Side-chain swaps in a minibinder against a Methylobacterium nonmethylotrophicum resolvase

The binder covers a mostly helical surface of a resolvase from Methylobacterium nonmethylotrophicum, where methionine, leucine, alanine and threonine side chains lie among arginines and exposed backbone groups. All structures and changes in binding described here come from computation, and none is measured at the bench.

Target sequence: MAGKMKTGIDPFACKGRQTSIQVRRERARQHAAHVTPVINEVRAGGAMTLRAVADALNARGIPTARGRQWSATQVRRVMTWTA

Starting sequence of the 74-residue binder: SSKLEQAKRLLEEFARRNGIDISDPEAGRFFRANLRQIEQVLEKQGGKISEKNLRDLVQNNGQILLAQVEAANQ

Co-folded model of the target and the binder:
Amino acid sequence: MAGKMKTGIDPFACKGRQTSIQVRRERARQHAAHVTPVINEVRAGGAMTLRAVADALNARGIPTARGRQWSATQVRRVMTWTA
Amino acid sequence: SSKLEQAKRLLEEFARRNGIDISDPEAGRFFRANLRQIEQVLEKQGGKISEKNLRDLVQNNGQILLAQVEAANQ
Repeated sequence: MAGKMKTGIDPFACKGRQTSIQVRRERARQHAAHVTPVINEVRAGGAMTLRAVADALNARGIPTARGRQWSATQVRRVMTWTA
Repeated sequence: SSKLEQAKRLLEEFARRNGIDISDPEAGRFFRANLRQIEQVLEKQGGKISEKNLRDLVQNNGQILLAQVEAANQ
């Protein structure tokens, strides 16, 4: 158990405390950082609308942070955080 | 590039139509970030983007800009 944590911050450690809000925000940021390069790639390949980006992400099998299908609204949300 | 200048003018027009004052420091930061994203796509396209695709790209980032400004006003 102890050997699994070499460098990372335990999500519940801030001297042992993080709120559930902070955990959800960190997961969302990490997911956005992971997805942003793929969004950039599909846009460079010609997906110029929010819907086209959503369709390209769904075609690649990449889920949203909550494990759902991409919509234009969800793409806009992710891009709003990272722009 | 001339495509980037065209995109900038289109995004400025989008901002104006939507009541976004890009002289405001925060809205200006959002505007420049969105223009940078457009620039990155144009760099990958090699400057060969179609007129339709350019308009769609700008509209996409315009919608993002508007969402950012609306969120900041809450």

The binder meets this surface with its second and third helices and the loop between them. Each candidate is made from, and compared with, the working design, meaning the best sequence so far.

1. Swapping glutamine 45 to tyrosine in helix 2 and glutamine 68 to valine in helix 3 makes predicted affinity much lower. The glutamines hydrogen-bond to the target backbone at Ala44 and Thr80, respectively, and the candidate has no reliable bound arrangement. Valine's side chain cannot form such a bond and tyrosine may be too bulky, but their effects cannot be separated.

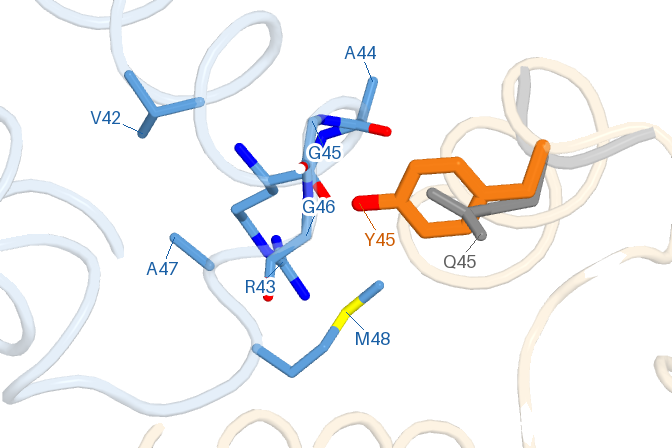
Glutamine 45 to tyrosine, overlaid on the earlier pose near target Ala44 and Met48, with the old side chain gray, the new one orange and target residues blue. The close-ups each come from a single predicted structure, whose polar contacts are dashed; the discussion ignores those that don't recur across predictions.

2. Asparagine 53 to isoleucine, in helix 3, is expected to hurt. Asn53 rests against Met48 in a target loop, whereas the candidate's placement is uncertain. A hydrophobic residue would seem to suit methionine, so the contacts do not explain the result.

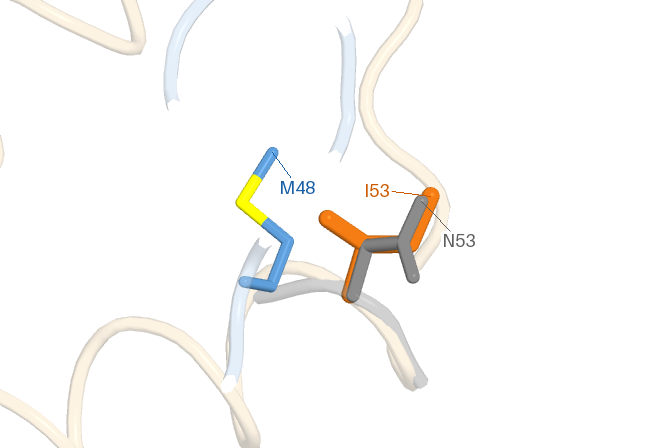
Asparagine 53 to isoleucine, overlaid on the earlier pose beside target Met48.

3. The predicted effect of glutamine 68 to arginine is strongly negative. Besides bonding to the backbone of target Thr80, Gln68 lies against that residue and Ala83. Arginine yields no dependable complex, perhaps because it is too long to place a hydrogen-bond donor where the amide sits.

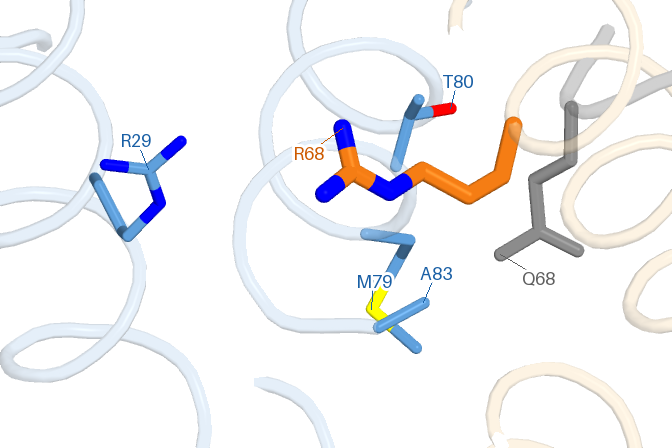
Glutamine 68 to arginine, with target Met79, Thr80 and Ala83.

4. With valine 41 changed to arginine in helix 2, the candidate is expected to be a much weaker binder. Val41 nestles against target Arg43 and Met48. The new contacts are uncertain, but a long, positive side chain would plausibly crowd this site and repel Arg43.

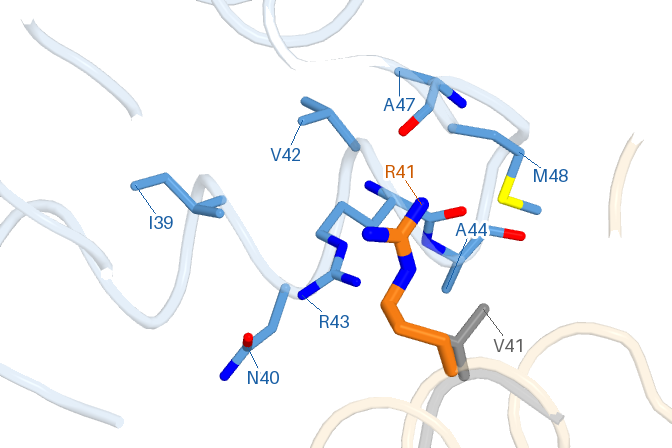
Valine 41 to arginine, overlaid on the earlier pose near target Arg43, Ala44 and Met48.

5. Glutamine 45 to glutamate lowers predicted affinity. Gln45 bonds to the backbone of target Ala44 and touches Met48, while the glutamate candidate cannot be placed with confidence. Glutamate has nearly the same shape but lacks the amide NH2, suggesting that this position needs to donate a hydrogen bond.

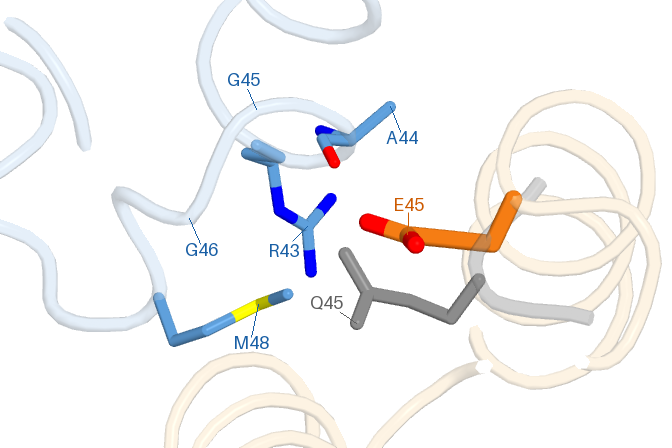
Glutamine 45 to glutamate, with target Ala44, Gly46 and Met48.

6. Lysine 44 to phenylalanine, in helix 2, leaves predicted affinity about the same. Both side chains lean on target Ala44, whose small methyl group probably offers a ring little extra surface. The working design keeps lysine.

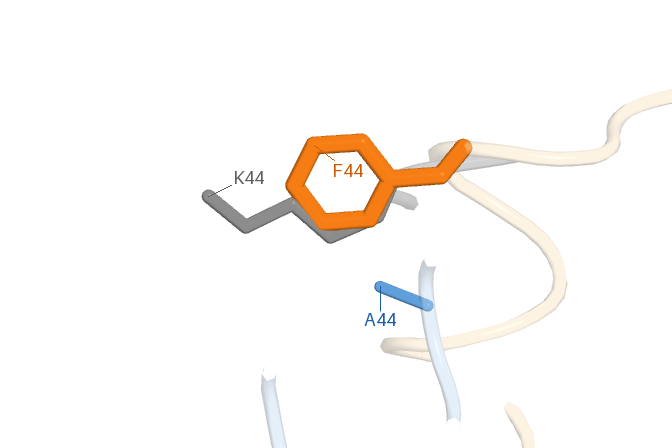
Binder lysine 44 to phenylalanine, beside target Ala44.

7. Asparagine 61 to arginine and alanine 67 to lysine, both in helix 3, are together expected to hurt greatly. Asn61 hydrogen-bonds to target Arg43, and Ala67 only grazes target Thr80. No clear binding mode emerges for the candidate. Placing a positive charge by Arg43 is a likely cost, although the lysine may also contribute.

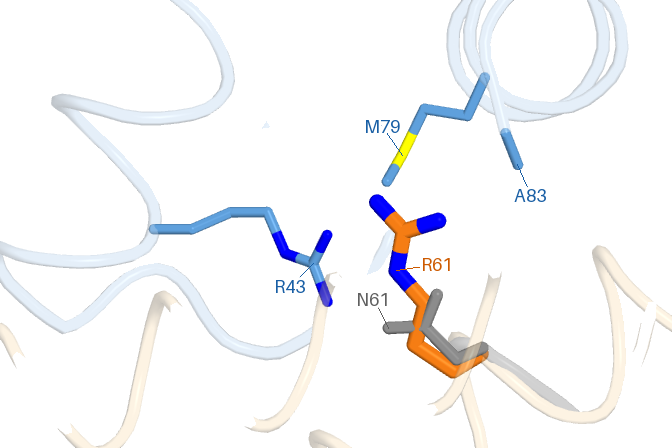
Asparagine 61 to arginine, overlaid on the earlier pose near target Arg43, Met79 and Ala83.

8. Predicted affinity is far lower for valine 41 to aspartate combined with glutamine 68 to histidine. Aspartate puts a charge where valine meets target Arg43 and Met48, and histidine may not reproduce glutamine's bond to the target's Thr80 backbone. A salt bridge to Arg43 is conceivable, but no trustworthy structure supports one, and either swap could cause the loss.

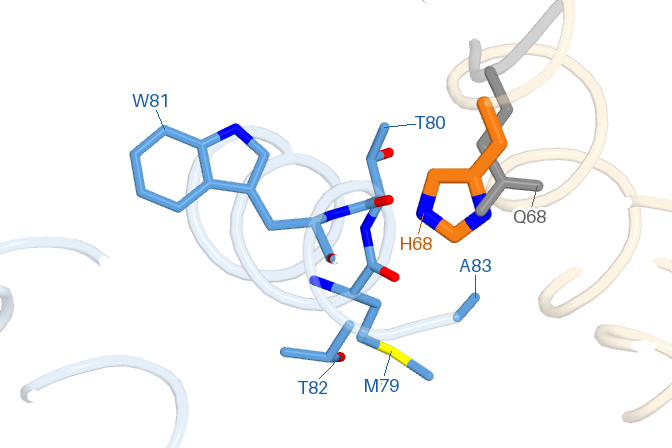
Glutamine 68 to histidine, overlaid on the earlier pose near target Met79, Thr80 and Ala83.

9. Shortening leucine 57 to valine in helix 3 has a negative predicted effect. Leu57 is one of several binder residues surrounding target Met48. The candidate's bound position is unresolved; valine may fall short of the methionine, and it is also less favorable in a helix.

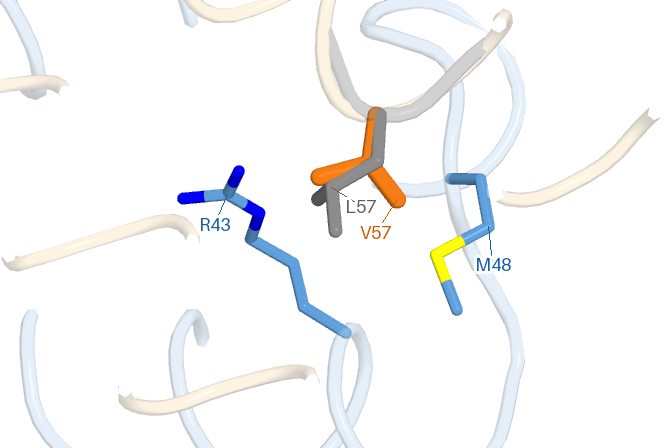
Leucine 57 to valine, overlaid on the earlier pose near target Arg43 and Met48.

10. Shortening isoleucine 64 to valine in helix 3 makes predicted affinity much higher. Ile64 contacts target Met79, whereas Val64 contacts both Met79 and Thr80. Nearby, binder Ala67 now rests on target Arg76, and Gln68 adds a hydrogen bond to the backbone of target Ala83. Removing one carbon appears to let helix 3 settle more snugly against the target helix. This candidate becomes the working design.

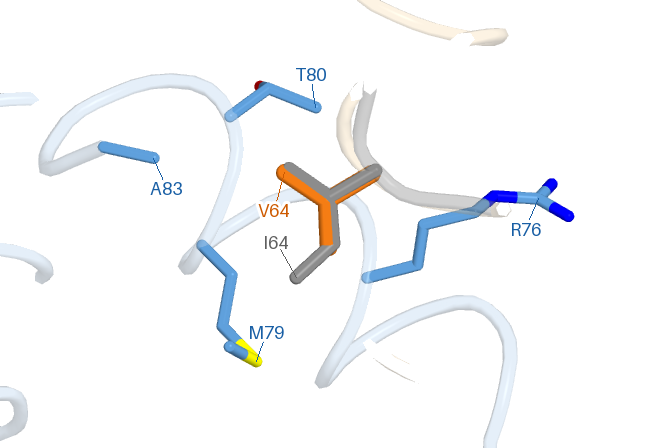
Isoleucine 64 to valine, with target Arg76, Met79, Thr80 and Ala83.

11. Changing asparagine 60 to aspartate and asparagine 61 to aspartate in helix 3 is expected to give a much weaker binder. Asn60 bonds to the backbone of target Met48 and touches Thr49 and Leu50, while Asn61 bonds to target Arg43. Although aspartate could pair with arginine, no convincing complex results. Partly burying two adjacent negative charges may be costly, but neither swap is tested alone.

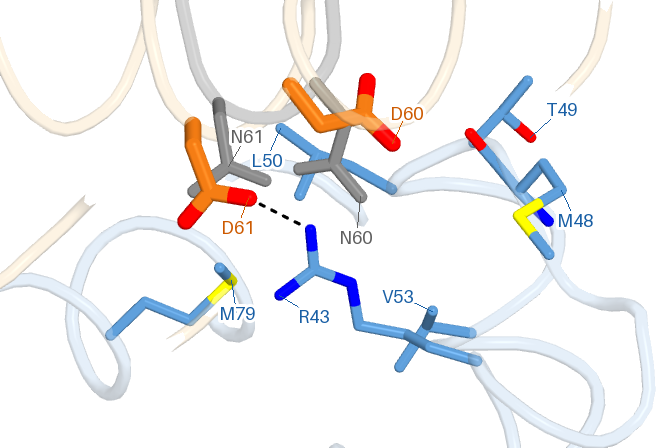
Asparagines 60 and 61 to aspartate, with target Arg43, Met48, Thr49 and Leu50.

12. Glutamine 68 to arginine, now alongside Val64, has a strongly negative predicted effect. Here Gln68 bonds to the target backbone at both Thr80 and Ala83, and arginine leaves the binder's placement in doubt. As in candidate 3, the amide's reach and geometry seem to matter.

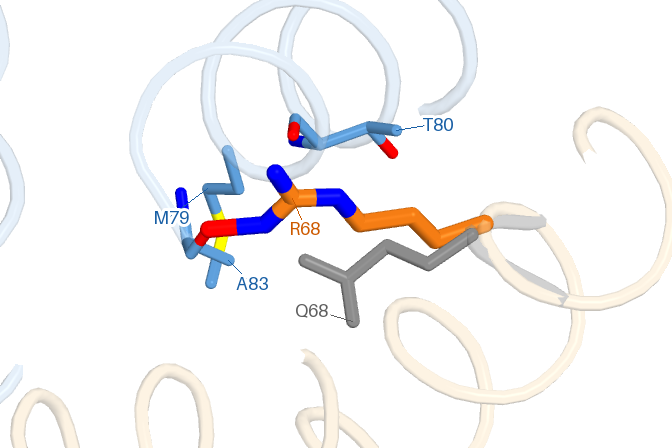
Glutamine 68 to arginine, near target Met79, Thr80 and Ala83.

13. Isoleucine 49 to proline in the loop, paired with alanine 67 to lysine, is expected to hurt badly. Ile49 touches target Met48 and Ala67 touches target Arg76; their replacements cannot be located reliably. Proline may distort the loop, and lysine may repel Arg76. Candidate 7 also carries Lys67, but neither candidate isolates it.

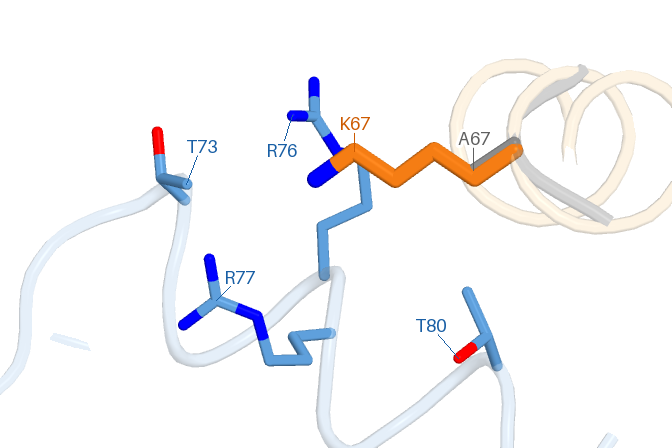
Alanine 67 to lysine, overlaid on the earlier pose near target Arg76, Arg77 and Thr80.

14. For glutamine 63 to aspartate, in helix 3, the predicted effect is roughly neutral. Either residue lies against target Leu50, so the position appears to tolerate a shorter, negative side chain. The swap is not carried forward.

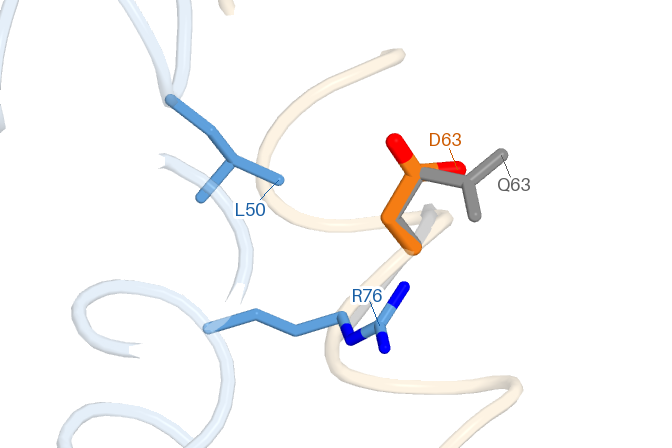
Glutamine 63 to aspartate, with target Leu50 and Arg76.

15. Glutamate 26 to leucine in helix 2, with valine 64 to isoleucine, gives much lower predicted affinity. Position 26 makes no persistent target contact in either form. Ile64 touches target Arg76 and Met79 but lacks valine's contact with Thr80, and binder Gln45 no longer rests on target Met48. Given candidate 10, isoleucine is the likelier cause.

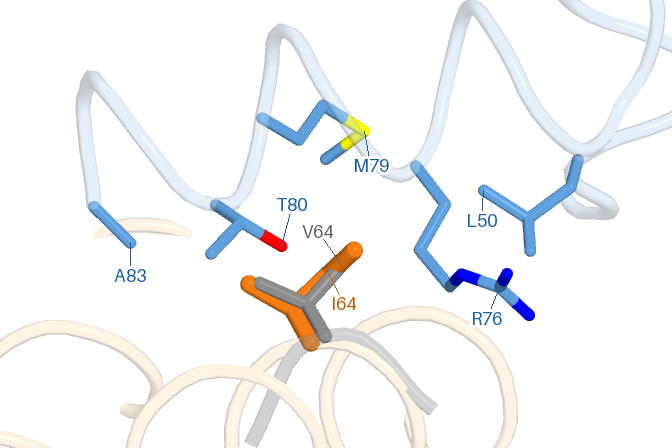
Valine 64 to isoleucine, with target Leu50, Arg76, Met79 and Thr80.

16. A candidate combining valine 64 to isoleucine with glutamate 70 to arginine, also in helix 3, is expected to be a far weaker binder. Neither residue at position 70 engages the target consistently. Ile64 retains target Met79 but not Thr80, and binder Ala67 parts from target Arg76, consistent with the larger side chain propping the helices apart.

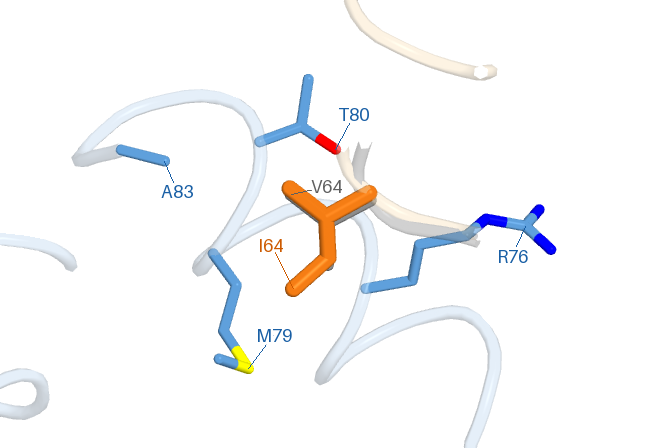
Valine 64 to isoleucine, with target Arg76, Met79, Thr80 and Ala83.

17. The predicted effect of valine 64 to isoleucine plus alanine 67 to glutamine is strongly negative. The small original residues fit against the target helix at Arg76, Met79 and Thr80, and enlarging both leaves no well-defined complex. Isoleucine could account for much of the loss, so glutamine's share is unknown. Val64 and Ala67 stay.

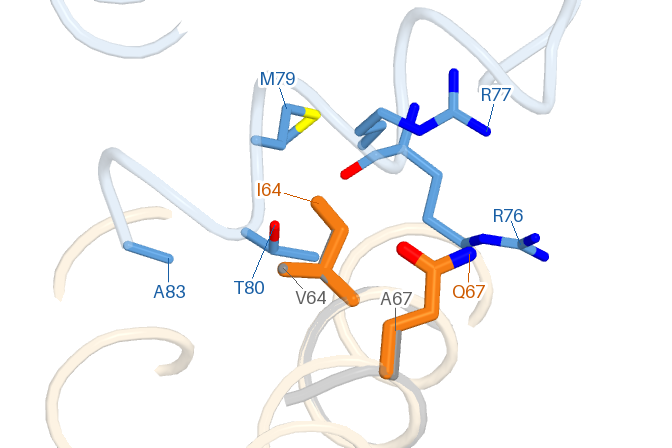
Valine 64 to isoleucine and alanine 67 to glutamine, overlaid on the earlier pose near target Arg76, Met79 and Thr80.

18. Asparagine 60 to alanine, together with glutamine 63 to glutamate, is expected to help. Both positions keep touching target Leu50, though Ala60 gives up the bond to the target's Met48 backbone and the contact with Thr49. Elsewhere, binder Gln45 gains packing against target Ala44, binder Val41 and Gln45 leave target Met48, and binder Gln37 leaves target Ala83. These contacts do not readily explain the gain. Alanine may stabilize the helix, and glutamate may complement nearby target Arg76, but neither can be credited alone. Both swaps enter the working design.

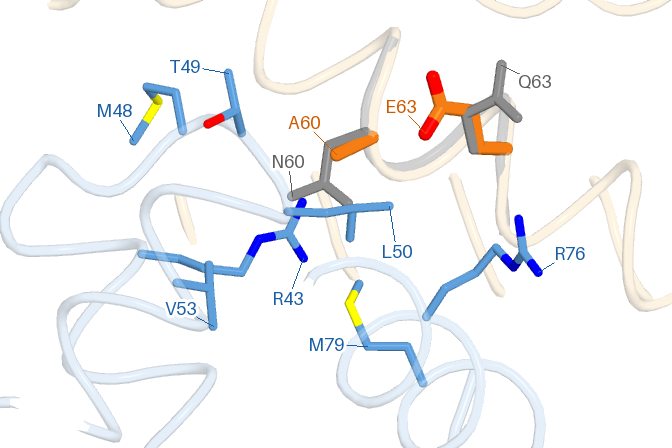
Asparagine 60 to alanine and glutamine 63 to glutamate, with target Met48, Thr49, Leu50 and Arg76.

Candidate 18 is the best design overall, with much higher predicted affinity than the start and a confidently modelled interface. It carries asparagine 60 to alanine, glutamine 63 to glutamate and isoleucine 64 to valine.

Final sequence: SSKLEQAKRLLEEFARRNGIDISDPEAGRFFRANLRQIEQVLEKQGGKISEKNLRDLVQANGEVLLAQVEAANQ

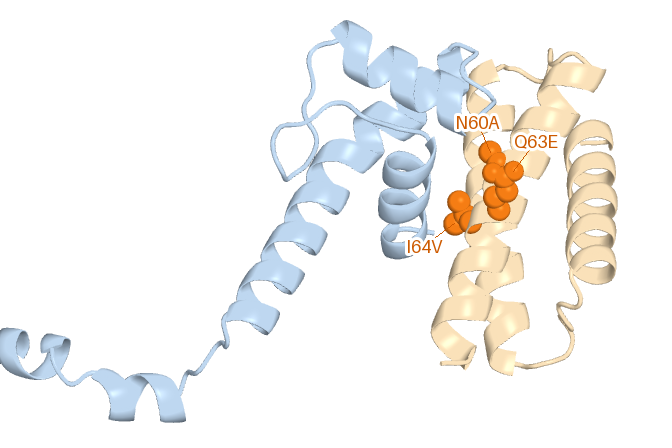
The whole final complex, with the target pale blue, the binder pale orange and the side chains that differ from the start as orange spheres.

Against this target, the predictions favor close packing flanked by neutral amides. Binder position 64 shows the clearest preference, for valine over isoleucine against target Arg76, Met79 and Thr80, with a small alanine retained beside it at 67. Glutamines at binder positions 45 and 68 bond to the target backbone, and Asn61 bonds to target Arg43, although that asparagine is replaced only in paired swaps. Binder Asn53 and Leu57 are favored around target Met48, as is the compact, uncharged Val41 beside target Arg43. Ala60 and Glu63 are favored as a pair against target Leu50, while binder positions 44 and 63 allow some latitude.

The predictions argue against extra bulk at binder position 64, arginine at 41 or 68, glutamate at 45, isoleucine at 53 and valine at 57. Charged residues at 61, lysine at 67 and proline at 49 also look unfavorable, though only on the evidence of combined swaps.